Client: A tyrosine stands out on my target, a bacterial YdhG-like domain-containing protein: it sits in a loop, directly after another tyrosine.

The target sequence is MGAKGRRGPLVKRGAMPPDSAEKQLAGFLARFSPPIARLARAARTKLRQQLPGAVEMIYDNYYALVIGFGPTERPSEAILSIVAYPRHVSVAFLNGIELPDPEKRLAGDGKLVRHIRLQRASDLEDATVRALIREAVEHADAPFTKGRRRVIVRMVSAKQRPRRGML

My starting nanobody is QVQLQESGGGLVQAGGSLRLSCAVSGISVREYNMYWYRQAPGKQRELVAIIFVFGNIGYADSAKGRFTISRDNTKNTVYLQMDNLKPEDTAVYYCNAGEGGEDYWGQGTQVTVSS

Consultant: Every effect on binding here, like every structure, is a computed estimate rather than a measurement. The starting nanobody has no reliable pose. Each mutant is compared with the parent sequence, meaning the best design so far, and numbering is sequential along each chain.

Client: Might the G100S, G101R mutant be expected to bind the target more poorly?

Consultant: No, it should bind better, and it becomes the parent sequence. In CDR3, S100 grazes the target's R154 and M155, while R101 finds no lasting partner. Replacing glycines may stiffen the loop, though such sparse contacts explain little.

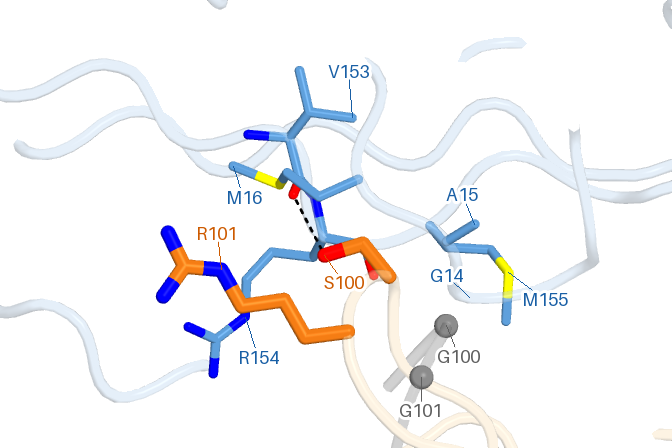
G100S and G101R near target R154 and M155, with old side chains gray, new ones orange and target residues blue. In every panel, a dashed line is a polar contact in that particular model; only those that persist from model to model count as bonds in the text.

Client: Does N33I with G58D make the binder stick better?

Consultant: No, predicted binding is much worse, with no reliable pose. CDR1 gives up N33's hydrogen bond to target N61, and CDR2 gains a charge where G58 brushed target Y63. Either could be responsible.

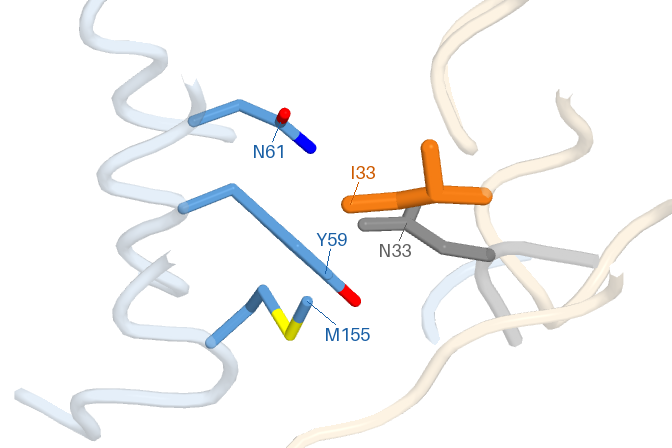
N33I with target Y59, N61 and M155.

Client: How would you classify N33T, N56M and G58N together?

Consultant: Affinity-enhancing, by prediction, so all are kept. Where N56 only grazed target Y85, M56 packs against target A92, V113 and H115, a strand surface that plausibly suits a flexible, nonpolar side chain. N58 lies against target Y63 and Y85, hydrogen-bonding to the latter, while T33 loses the bond to target N61. The pose shifts, bringing binder L47 and I50 onto the tyrosine loop, so credit cannot be divided.

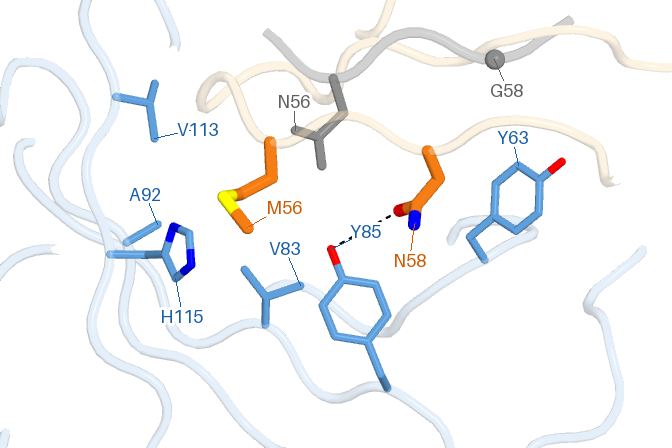
N56M and G58N with target Y63, Y85, A92, V113 and H115.

Client: Would you expect V53S with F54M to help engagement?

Consultant: No, it should hinder it severely, leaving no dependable pose. In the parent's CDR2, V53 rests on target Y59, and F54 fills a largely hydrophobic pocket including target M57, Y59, V66, P75 and L94. Serine and methionine probably replace that packing poorly.

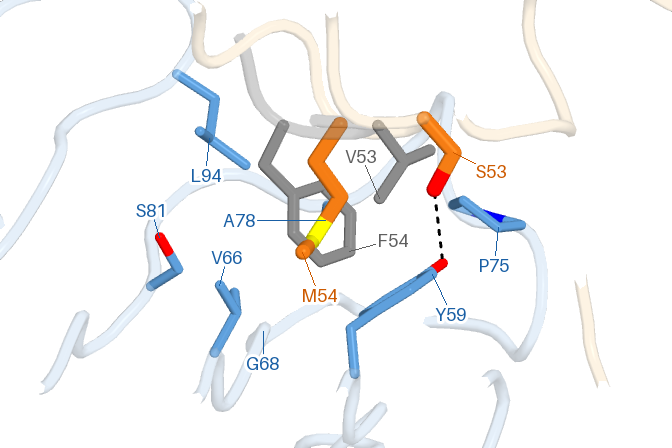
V53S and F54M with target Y59, V66, P75 and L94.

Client: Might M56L with R101G bind more poorly?

Consultant: Yes, far poorer binding is expected, and the pose becomes uncertain. Branched leucine may fit target A92, V113 and H115 less well than methionine. R101 has no steady partner, but restoring glycine could loosen CDR3.

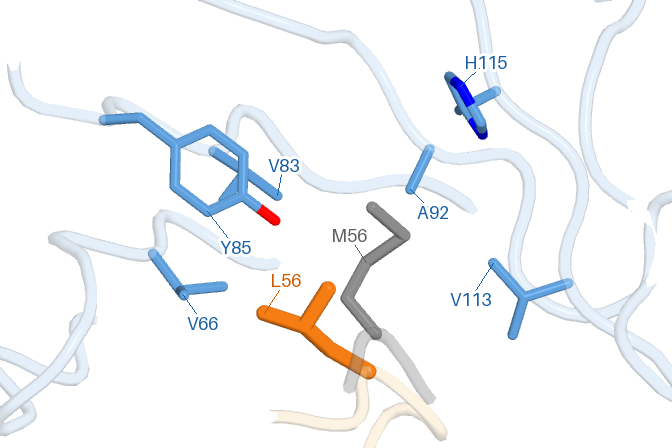
M56L with target A92, V113 and H115.

Client: Do N58Y and S100R improve binding?

Consultant: No, the prediction is much worse, with no convincing pose. Tyrosine may crowd N58's place against target Y63 and Y85. The parent's S100 now hydrogen-bonds to the backbone of target R154 and V156, and arginine would bring bulk and like charge beside R154.

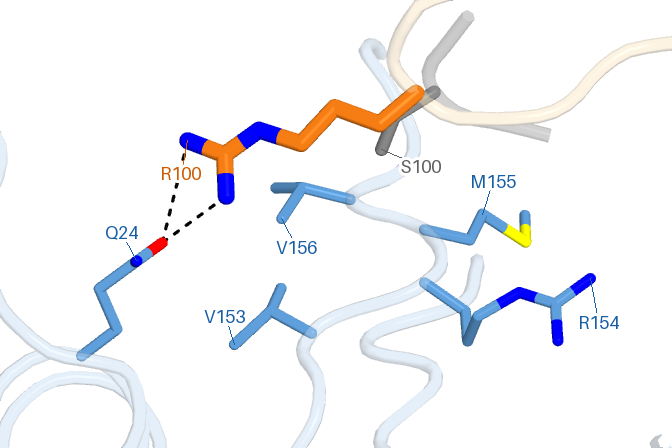
S100R with target R154, M155 and V156.

Client: Is the R30S, E31M, S100D mutant affinity-enhancing, affinity-reducing or neutral?

Consultant: Strongly affinity-reducing in the model, which finds no reliable pose. In the parent's CDR1, R30 and E31 both hydrogen-bond to S76 in a target helix. Serine has less reach, methionine lacks the carboxylate, and aspartate may suit S100's backbone partners poorly.

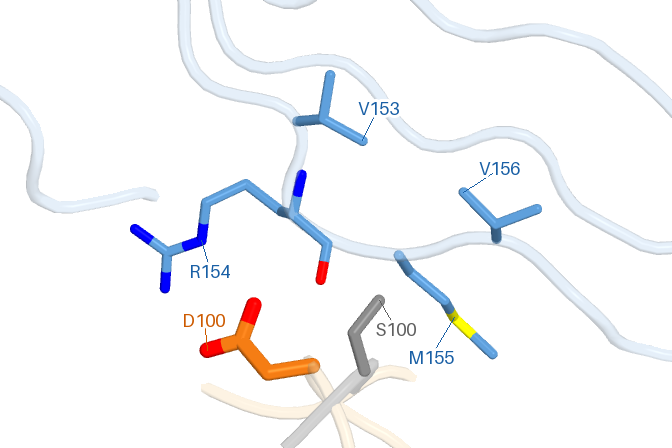
S100D with target R154, M155 and V156.

Client: Would F52W with E99K help engagement?

Consultant: No, it should hinder it greatly, and no pose is trustworthy. F52 in CDR2 nestles among target N61, Y63, A64, V66 and V83, where tryptophan may be too large. E99K reverses a CDR3 charge near target R154.

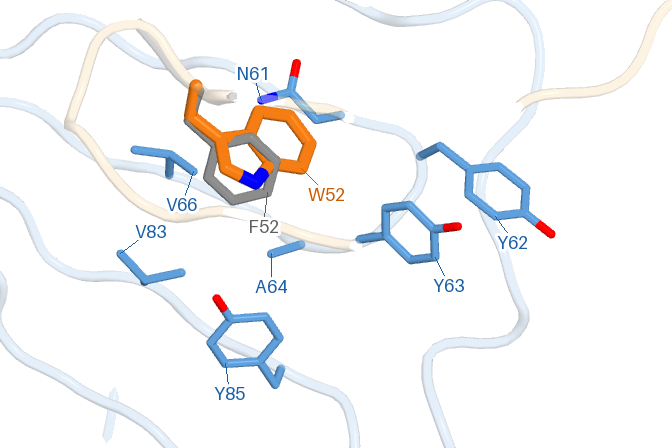
F52W laid onto the earlier design's pose, with target N61, Y63, A64, V66 and V83.

Client: Might T33V, S100D and R101H together weaken binding?

Consultant: Yes, much weaker binding is expected, without a settled pose. Valine removes T33's hydroxyl near target N61, and histidine replaces an arginine with no steady contact. S100D again disturbs the residue bonded to the target backbone, making it a suspect, though never tested alone.

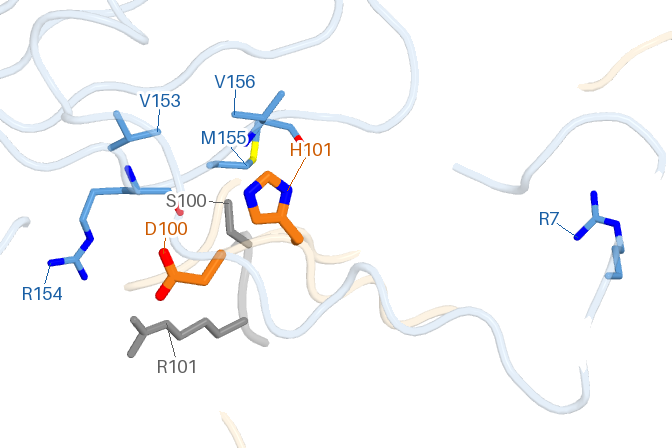
S100D and R101H with target R154, M155 and V156.

Client: Does the F52W, S100V, Y104E mutant stick better?

Consultant: No, its predicted binding is far worse. In a shifted pose, W52 keeps target N61, A64 and V66 but loses Y63 and V83. V100 loses serine's hydrogen bonds, and E104 loses the tyrosine's packing on target G5. Binder F54 and M56 also shed contacts, suggesting the disruption spreads.

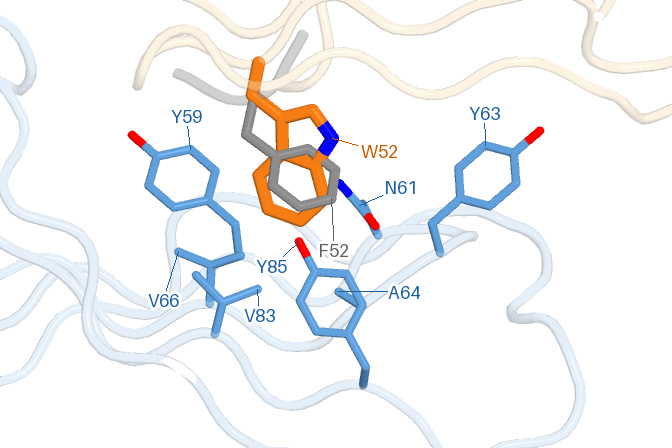
F52W with target N61, Y63, A64, V66 and V83.

Client: How would you classify F52N, F54L and G98S together?

Consultant: As sharply affinity-reducing, by prediction, with no credible pose. Both CDR2 rings go: asparagine is polar for F52's partly hydrophobic surroundings, and leucine may underfill F54's pocket. G98 in CDR3 only skims target M155, so serine's part is unclear.

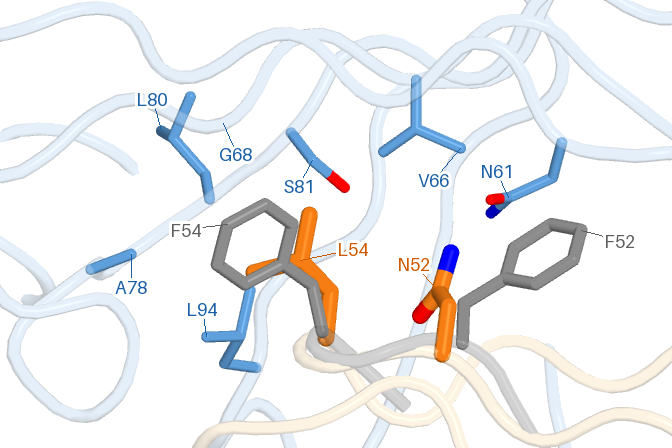
F52N and F54L laid onto the earlier design's pose, with target N61, V66, A78 and L94.

Client: Would you expect F52M with I57V to help?

Consultant: Yes, it should help, and both are carried forward. M52 trades the ring's contacts for packing on target V83 and Y85, perhaps because it stays nonpolar yet can bend. V57 grazes target G110 instead of Y85. The pose shifts: binder E31 leaves target S76 for a salt bridge with R154, and binder T33 hydrogen-bonds to target N61. Neither replacement is isolated.

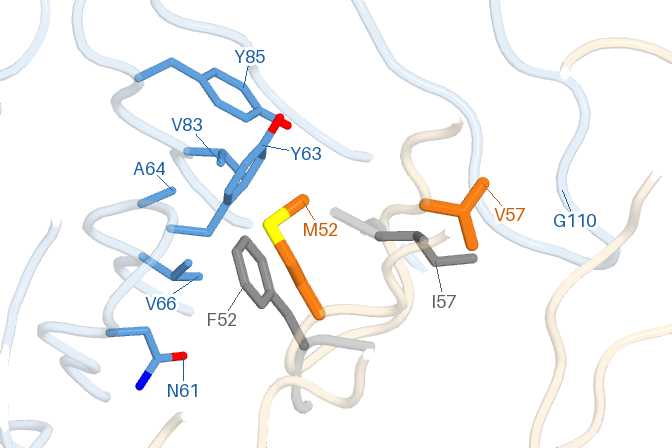
F52M and I57V with target V83, Y85 and G110.

Client: Might E31D with R101H bind more poorly?

Consultant: Yes, poorer binding is expected. E31 hydrogen-bonds to target Y59 and pairs with R154, whereas D31 only brushes them, presumably being too short. H101 also loses arginine's light touch on target A158.

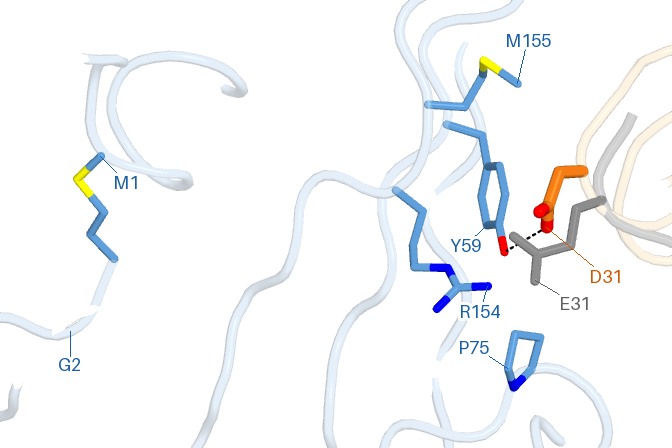
E31D with target Y59, R154 and M155.

Client: Do V53I, V57A and E99R improve binding?

Consultant: No, binding is predicted to be much worse, with no reliable pose. The parent's E99 now hydrogen-bonds to target S157 and the backbone of Y62, which arginine may not reproduce. Isoleucine could crowd V53's seat on target Y59 and V66, while V57 has little contact to lose.

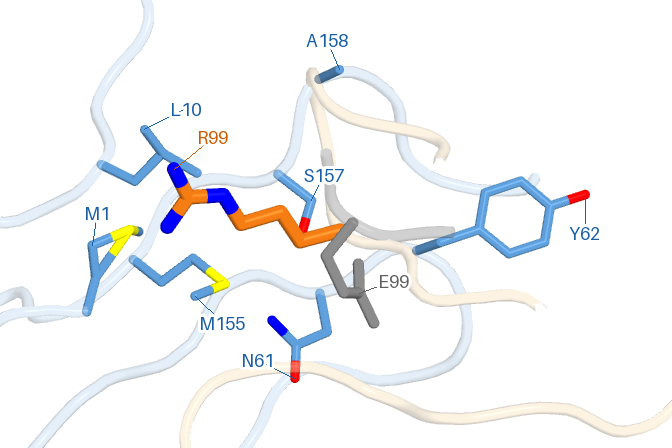
E99R laid onto the earlier design's pose, with target N61, Y62, M155 and S157.

Client: How would you classify G98R?

Consultant: Affinity-enhancing in the prediction, giving a new parent sequence. G98 has no steady contact and R98 merely grazes target M155, so the benefit is probably indirect. The pose shifts: binder E31 returns from target R154 to S76, and binder L47 regains target Y62.

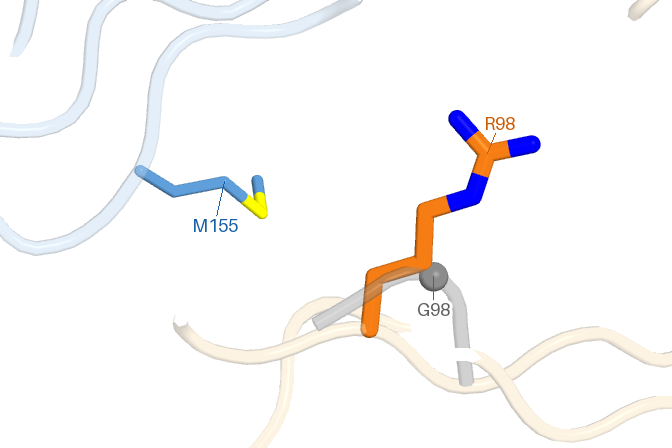
G98R near target M155, with the old binder laid onto the new pose.

Client: Would V57T with E102D help engagement?

Consultant: No, predicted engagement is about the same, so the parent stays. Either residue at binder position 57 just brushes target Y85, and neither acid at CDR3 position 102 holds a contact.

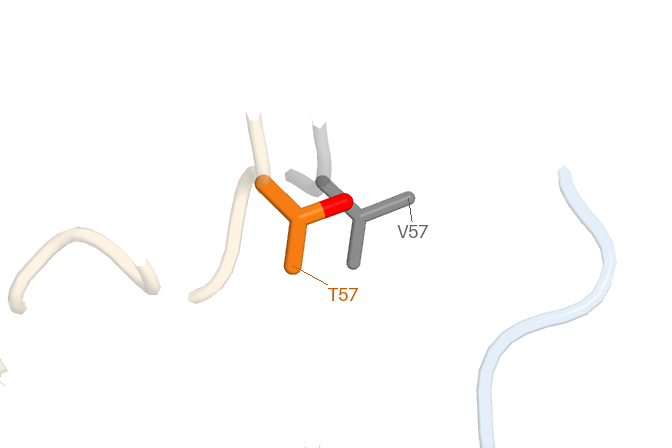
V57T, with no target residue close enough to be drawn.

Client: Which design is best overall?

Consultant: The one carrying N33T, F52M, N56M, I57V, G58N, G98R, G100S and G101R. It has a confidently modelled interface and is predicted to bind far better than the start.

Its sequence is QVQLQESGGGLVQAGGSLRLSCAVSGISVREYTMYWYRQAPGKQRELVAIIMVFGMVNYADSAKGRFTISRDNTKNTVYLQMDNLKPEDTAVYYCNARESREDYWGQGTQVTVSS

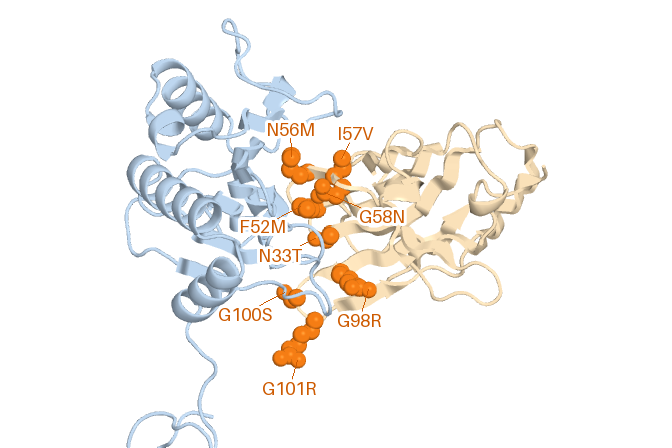
The final complex, with the target pale blue, the binder pale orange and side chains that differ from the start as orange spheres.

Client: What does this target want from a binder?

Consultant: The predictions favor a CDR2 core: aromatic F54 in the hydrophobic pocket, compact V53 on target Y59, flexible M56 on target A92, V113 and H115, and polar N58 against target Y63 and Y85. Binder L47 and I50 pack on the tyrosine loop, while the backbone of binder Y59 and A60 hydrogen-bonds to target Y63.

Around that core, they favor long polar side chains at binder 30 and 31 for target S76, acidic D72 and E99 pairing with target K111 and R154 respectively, and small S100 bonding to R154's backbone. Methionine at binder 52 and arginine at 98 are favored too, although neither is a main final contact.

They disfavor tryptophan or asparagine at binder 52, losing the ring at 54, shortening E31, a positive charge at 99, and replacing S100 with arginine, aspartate or valine. Those warnings all come from combined replacements, so each is an inference.